User: The target is a helix-turn-helix protein from Alysiella filiformis.

Target sequence: MLKSHEIIKNLRLEKNWSQKDVAEKLNISVNGYSKMERGKSSINTERLNELAAIFDVSPHDLLPNDQNGNCLIIKGNNNNNQHSNFYHAPQDIVNEIEKLQLKIQYQEQLLQQQARELQNMQNLIDLLKQK

Starting antibody Fv, numbered sequentially along each chain: VH: EVQLVESGGGLVQPGGSLRLSCAASGFDVSEYIVHWVRQAPGKGLEWVGWISVQDDVTDYADSVKGRFTISADTSKNTAYLQMNSLRAEDTAVYYCARLFPDKAYWGQGTLVTVSS VL: DIQMTQSPSSLSASVGDRVTITCRASQDIRKWLAWYQQKPGKAPKLLIYSATSLQSGVPSRFSGSGSGTDFTLTISSLQPEDFATYYCQQEYNRLYTFGQGTKVEIK

In silico complex, binder last:
Amino acid sequence: MLKSHEIIKNLRLEKNWSQKDVAEKLNISVNGYSKMERGKSSINTERLNELAAIFDVSPHDLLPNDQNGNCLIIKGNNNNNQHSNFYHAPQDIVNEIEKLQLKIQYQEQLLQQQARELQNMQNLIDLLKQK
Amino acid sequence: EVQLVESGGGLVQPGGSLRLSCAASGFDVSEYIVHWVRQAPGKGLEWVGWISVQDDVTDYADSVKGRFTISADTSKNTAYLQMNSLRAEDTAVYYCARLFPDKAYWGQGTLVTVSS
Amino acid sequence: DIQMTQSPSSLSASVGDRVTITCRASQDIRKWLAWYQQKPGKAPKLLIYSATSLQSGVPSRFSGSGSGTDFTLTISSLQPEDFATYYCQQEYNRLYTFGQGTKVEIK
Repeated sequence: MLKSHEIIKNLRLEKNWSQKDVAEKLNISVNGYSKMERGKSSINTERLNELAAIFDVSPHDLLPNDQNGNCLIIKGNNNNNQHSNFYHAPQDIVNEIEKLQLKIQYQEQLLQQQARELQNMQNLIDLLKQK
Repeated sequence: EVQLVESGGGLVQPGGSLRLSCAASGFDVSEYIVHWVRQAPGKGLEWVGWISVQDDVTDYADSVKGRFTISADTSKNTAYLQMNSLRAEDTAVYYCARLFPDKAYWGQGTLVTVSS
Repeated sequence: DIQMTQSPSSLSASVGDRVTITCRASQDIRKWLAWYQQKPGKAPKLLIYSATSLQSGVPSRFSGSGSGTDFTLTISSLQPEDFATYYCQQEYNRLYTFGQGTKVEIK
């Protein structure tokens, strides 16, 4: 699963743009942009919309996704503070996000089951080595 | 003022090597992507490759991959195109450029001729 | 790789004529197309970026249109200084590709 700062970096590299090129479009320092791209600073809704416009993508495309490219609504704070950052999106995007949240819950359950199976296989391997 | 100046072109035999220089002024090559683009006589423009010093990444067109290497010396603010195993089809004017949708800066070009 | 196909490969026109050059991408490149003008012995000059945006200092007789796969450069009233070769170039991904060029000759 790619995080927003990784998605933004990949988009910039795919466009063959420098960090300074993007920082100039955002009217911020290159150091400020670099921190965003490294995950050292939060990306609020306004910034995300600006980045989406610069790269000519939907803001949805900049959200964390699974390997199918599905997006998650991140419920929590950025910058490790009490503020929640929510992306205001059209109703069709909100509906898709709800569907994806259910998929993630199911996938988490599958991962837990696979983890238990891997542990059981490791225990069996350990038993066979004792013989 | 942003300027790029290519140098190092000349006549070289097939199988030979040549290094082109792209001296930049008005910007730091460590902060921007530098491209190489070539144009065979009477033909169109062909992208060759680029370097990002900041991201420590290069990429190349398939036609030159494995034979050409792009590098930079930030102390001299200069990018380089090292061309090895040269072929007749590599004969072209070579440009370096700094490209972004609303800002394109090109050098004047340097001619490389690969001929017996 | 994204292939860019220009049409026509050359044309002749008179001063004052409306000239249209087309460019087709082998896949959807959204708005990410540039148009360049190149005169003999000189580096390419950017005219249009992002399909429709006129570069600073370029005369308003030049315009770009299109999105997706089909793009057009138009010169509304050809001038003697517009005798040149024109290239489209995709700016969609990092493997920049150019069209083969269109040579505009003045009758």

Model: All structures and binding effects discussed here are computed, and none is measured.

User: What happens with F100H and K103R in VH CDR3?

Model: The candidate shows a large predicted loss. VH Phe100 lies against target Trp17, Asp21 and Lys25, while VH Lys103 forms a salt bridge with target Glu24. The mutant cannot be placed reliably, so its contacts are unknown. The starting sequence remains the working design.

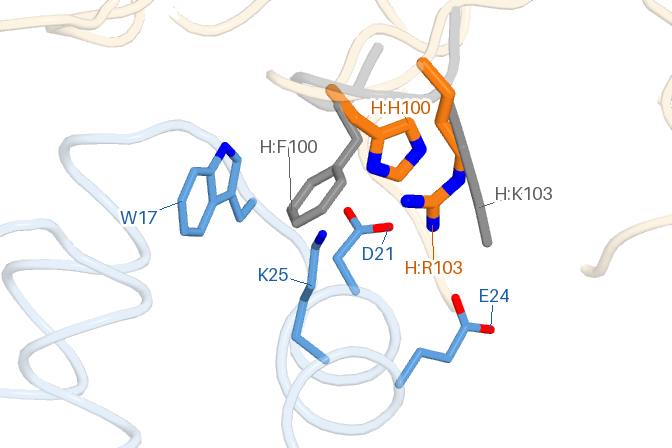
VH F100H and K103R overlaid on the earlier pose near target Trp17, Asp21, Glu24 and Lys25, with old side chains gray, new ones orange and target residues blue. Here and below, any dashes link polar atoms that lie close in one sampled model; the discussion ignores those that don't recur across predictions.

User: How about VH E31V with VL K31Y, both in CDR1?

Model: Another large predicted loss, so both are dropped. VH Glu31 pairs with target Lys20 and hydrogen-bonds through its backbone to target Ser18; VL Lys31 touches target Asp56. No dependable binding mode emerges. Valine cannot form that salt bridge, which may contribute.

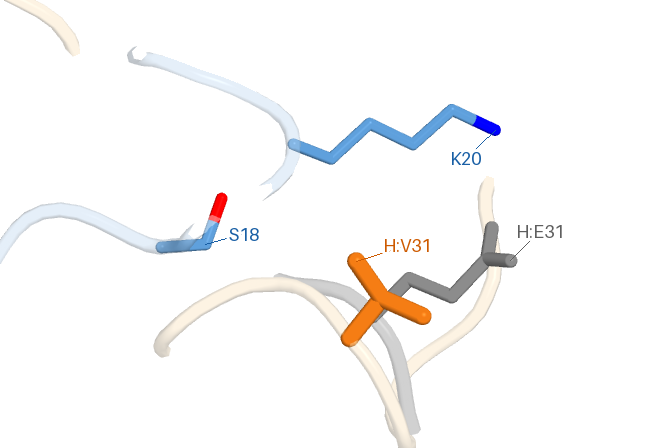
VH E31V overlaid on the earlier pose beside target Ser18 and Lys20.

User: And E91D with N93W in VL CDR3?

Model: These bring a predicted gain, and both enter the working design. VL Glu91 only grazes target Lys15, whereas Asp91 hydrogen-bonds to it through its backbone. VL Trp93 keeps asparagine's contact with target Glu14 and also reaches target Pro90, a plausible partner for a broad ring. VL Arg94 adds a backbone hydrogen bond to target Asn16, although VH His35 loses its bond to Asn16 and VL Tyr92 its bond to Lys15.

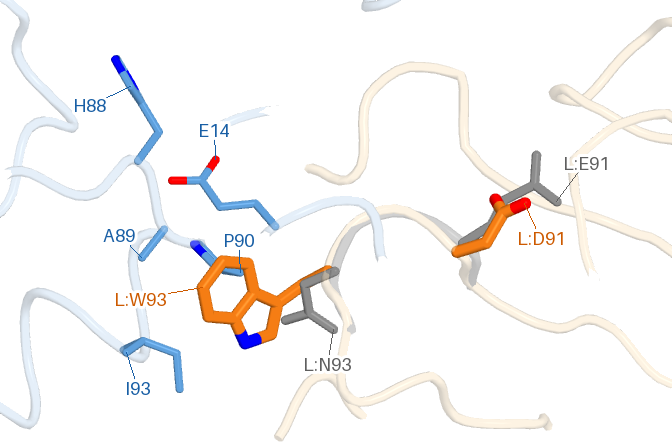
VL N93W and E91D, with the old binder overlaid on the new pose, near target Glu14 and Pro90.

User: What does VH I33N, in CDR1, do alongside VH F100H?

Model: The result is a predicted loss, and neither is kept. VH Ile33 rests on target Asn16 and Trp17; Asn33 instead hydrogen-bonds to Asn16's backbone and side chain and touches target Ser18. VH His100 hydrogen-bonds to target Asp21 but leaves Trp17 and Lys25, and the salt bridge from VH Lys103 to target Glu24 disappears. The smaller, more polar ring may cover this patch less well.

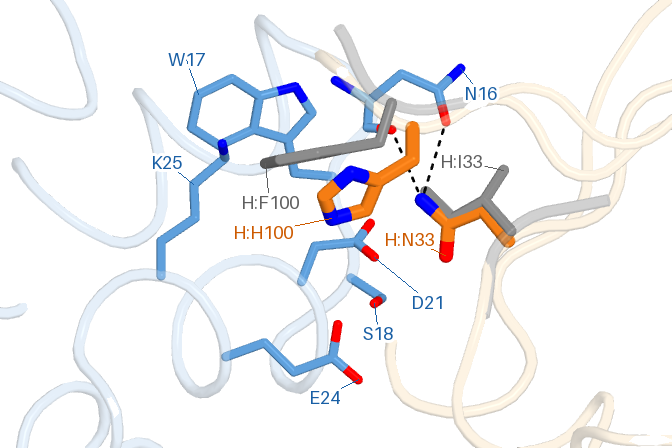
VH I33N and F100H near target Asn16, Trp17, Asp21 and Lys25.

User: What about VH D55L, in CDR2, with VL Y92W?

Model: The predicted loss is large, and the working design stands. VH Asp55 forms a salt bridge with target Arg12 and touches Leu13, while VL Tyr92 meets target Pro90. The mutant's placement is too uncertain to interpret, though removing the charge opposite Arg12 could be costly.

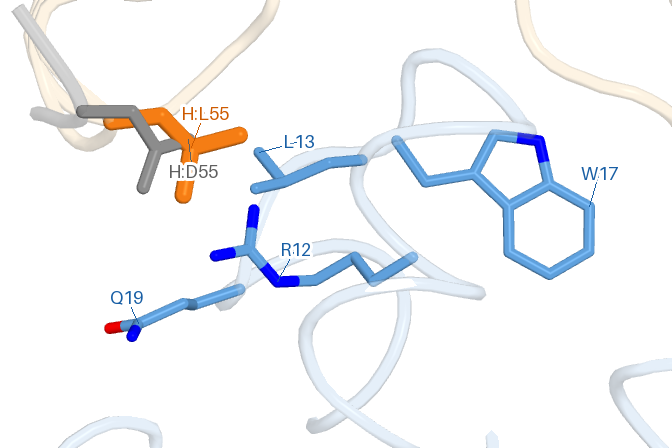
VH D55L overlaid on the earlier pose near target Arg12 and Leu13.

User: How do VH I33Q and VL Y96L fare?

Model: They are set aside after a large predicted loss. Both positions flank target Asn16, and VL Tyr96, in CDR3, also hydrogen-bonds to the backbone of target Lys15. Leucine has no polar group for that bond, but without a trustworthy model of the complex, the cause stays open.

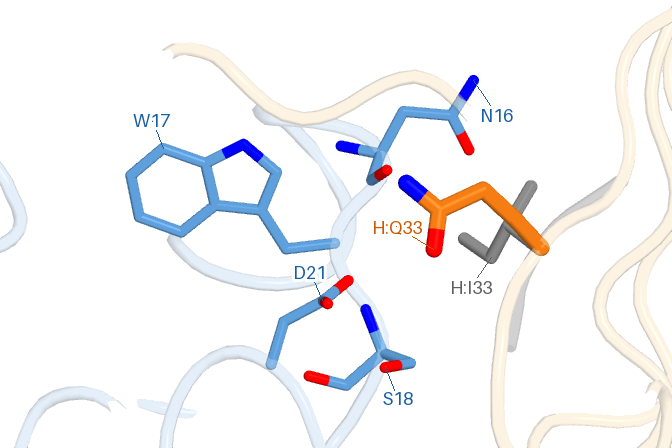
VH I33Q overlaid on the earlier pose near target Asn16 and Trp17.

User: What if VH I33N is paired with VL Y92F?

Model: This candidate gives a predicted gain and becomes the working design. VH Asn33 again trades isoleucine's nonpolar contacts for hydrogen bonds to target Asn16, a good match for a short amide. VL Phe92 leaves target Pro90 and hydrogen-bonds through its backbone to target Lys15, while VH Tyr32 settles against target Glu24. The contrast suggests that His100 was the liability in the earlier I33N pairing, though neither pairing isolates a mutation.

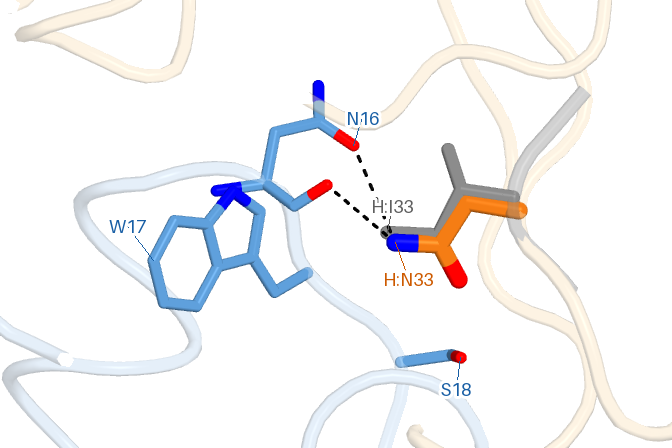
VH I33N beside target Asn16, Trp17 and Ser18.

User: What comes of VH Y32L with VH H35G, both in CDR1?

Model: A predicted gain, so both are carried forward. VH Tyr32 touches target Lys20, Asp21 and Glu24, hydrogen-bonding to the last; Leu32 keeps only Lys20. VH Gly35 gives up histidine's contact with target Asn16, and VL Arg94 loses its backbone bond there. However, VH Arg98 now forms a salt bridge with target Asp21, perhaps because removing the tyrosine ring makes room.

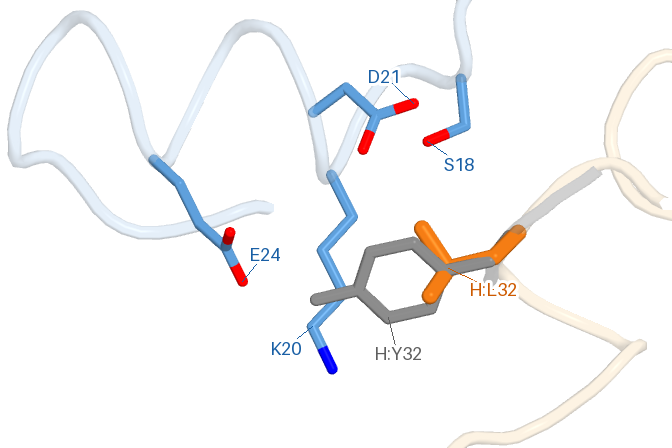
VH Y32L near target Lys20, Asp21 and Glu24.

User: And R94A with Y96H in VL CDR3?

Model: The pair produces a large predicted loss and is discarded. VL Ala94 keeps arginine's backbone hydrogen bond to target Glu14, and VL His96 keeps tyrosine's bond to the target Lys15 backbone. Yet both lose touch with target Asn16, Ala94 no longer rests against Glu14, and the antibody sits differently. Those hydrogen bonds seem insufficient without the larger side chains around them.

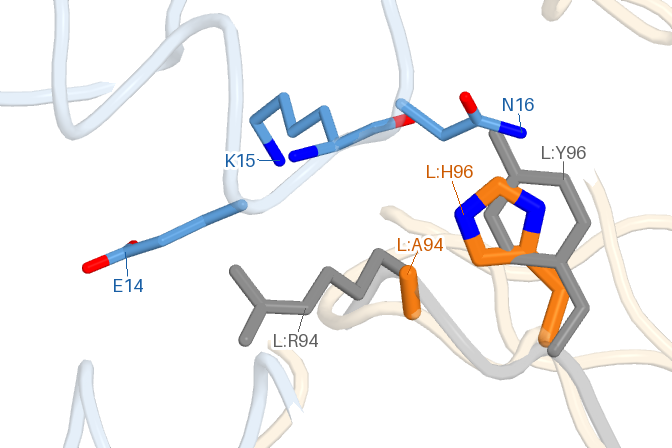
VL R94A and Y96H, with the old binder overlaid on the new pose, near target Glu14, Lys15 and Asn16.

User: Suppose two positions revert, with VH L32Y and VL W93N?

Model: Predicted binding is essentially unchanged, so the working design stays. VH Tyr32 regains target Asp21 and Glu24, while the bridge from VH Arg98 to Asp21 vanishes, suggesting that these arrangements compete. VL Asn93 touches target Glu14 as tryptophan does, although VL Arg94 no longer leans on it. Neither Leu32 nor Trp93 looks indispensable.

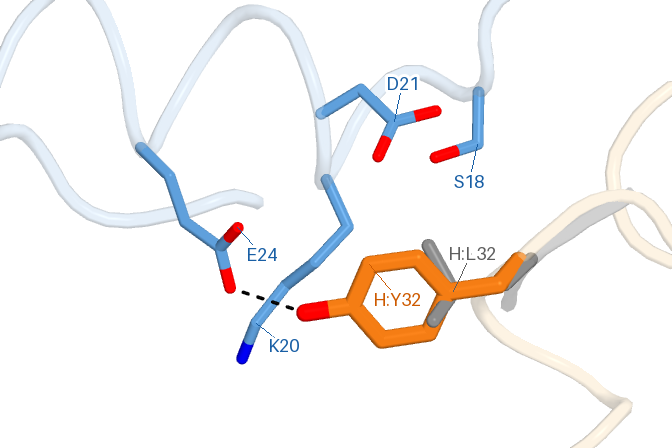
VH L32Y near target Lys20, Asp21 and Glu24.

User: What about VH E31D with VH N33P?

Model: Here the predicted loss is large, and neither is retained. VH Asp31 keeps glutamate's charge but loses target Lys20 and only brushes target Ser18, possibly because it is shorter. VH Pro33 touches target Asn16 and Ser18 without asparagine's hydrogen bonds. The antibody repositions, and new hydrogen bonds from VH Gln54 to the target Gln19 backbone and from VL Tyr96 to Asn16 apparently cannot compensate.

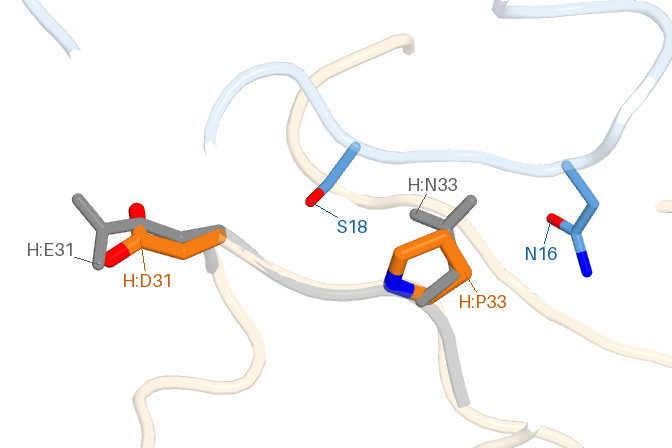
VH N33P and E31D, with the old binder overlaid on the new pose, near target Asn16 and Ser18.

User: How does VH L32V do with VL K31I?

Model: It comes out as a predicted loss, leaving the working design in place. VH Leu32 rests on target Lys20, which the shorter valine hardly reaches, and VH Glu31 also lies less closely against that lysine. VL Ile31 still touches target Asp56 but lacks lysine's complementary charge. Either mutation could be responsible.

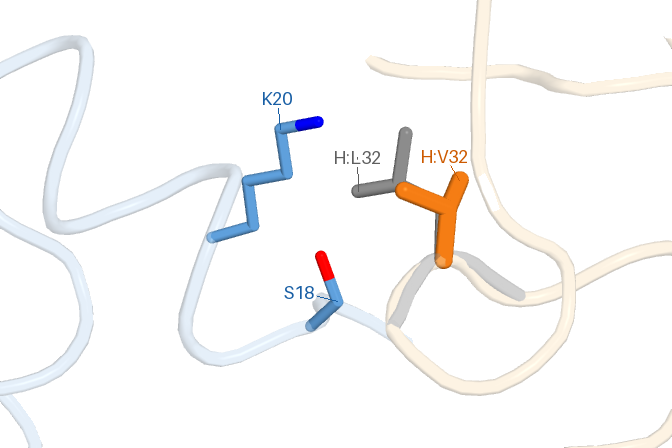
VH L32V near target Ser18 and Lys20.

User: And VH N33Q with VL Y96K?

Model: A large predicted loss rules out this candidate. It replaces VH Asn33, which hydrogen-bonds to target Asn16, and VL Tyr96, which touches Asn16 and bonds to the target Lys15 backbone. No credible complex is modelled. Glutamine may be too long here, but both candidates containing it also remove Tyr96.

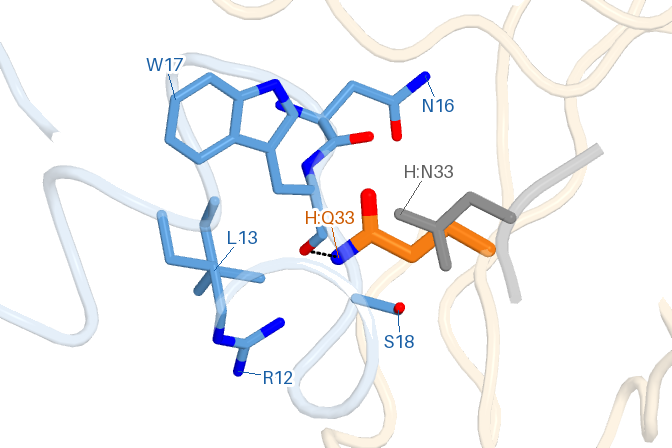
VH N33Q overlaid on the earlier pose near target Asn16, Trp17 and Ser18.

User: What happens with VL W32F, in CDR1, and VL F92Q?

Model: The prediction is about level, and neither is adopted. VL Phe32 covers target Lys15, Trp17, Phe55 and Asp56 just as tryptophan does. VL Gln92 hydrogen-bonds to target Glu14 and Lys15, which Phe92 scarcely contacts in the working design. VL Lys31 gains a backbone bond to Asp56, while VL Arg30 reaches target Val57 but nears the like-charged Lys15. These effects may cancel.

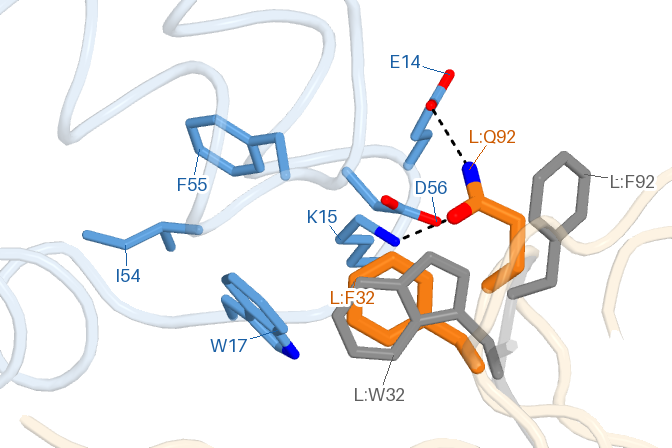
VL W32F and F92Q near target Glu14, Lys15, Trp17, Phe55 and Asp56.

User: Which design is best overall?

Model: The one combining VH Y32L, I33N and H35G with VL E91D, Y92F and N93W. It shows a large predicted gain over the start, with moderate confidence in its modelled interface.

Final sequences: VH: EVQLVESGGGLVQPGGSLRLSCAASGFDVSELNVGWVRQAPGKGLEWVGWISVQDDVTDYADSVKGRFTISADTSKNTAYLQMNSLRAEDTAVYYCARLFPDKAYWGQGTLVTVSS VL: DIQMTQSPSSLSASVGDRVTITCRASQDIRKWLAWYQQKPGKAPKLLIYSATSLQSGVPSRFSGSGSGTDFTLTISSLQPEDFATYYCQQDFWRLYTFGQGTKVEIK

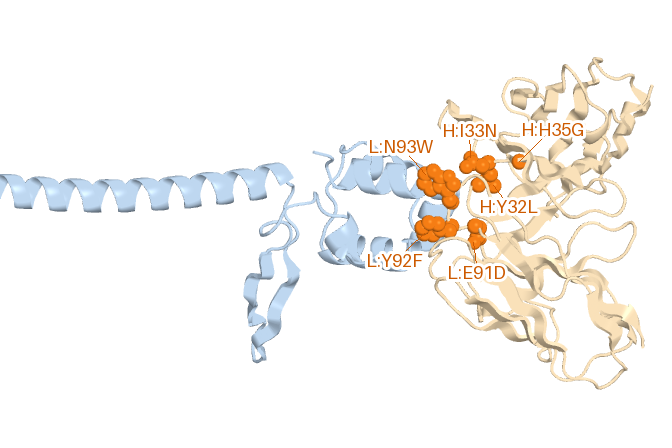
The whole final complex, with the target pale blue, the binder pale orange and side chains that differ from the start as orange spheres.

User: What does this target want from a binder?

Model: The predictions favor a close fit around target Glu14 to Ser18, where a loop joins two helices. Target Asn16 suits a short amide at VH 33, with VH Trp50, VL Arg94 and VL Tyr96 surrounding it. Target Trp17 suits aromatic neighbors: VH Phe100, and tryptophan or phenylalanine at VL 32.

Around that center, they favor complementary charges: VH Glu31 for target Lys20, VH Asp55 for target Arg12, VH Arg98 for target Asp21, VH Asp102 for target Lys25 and VH Lys103 for target Glu24. Leucine or tyrosine can serve at VH 32, and VL 92 and 93 appear flexible.

Because mutations come in pairs, the cautions are inferences. The predictions argue against replacing VL Tyr96 or VH Glu31, shrinking VL Arg94, removing the charge at VH 55, and placing histidine at VH 100, valine at VH 32, or glutamine or proline at VH 33.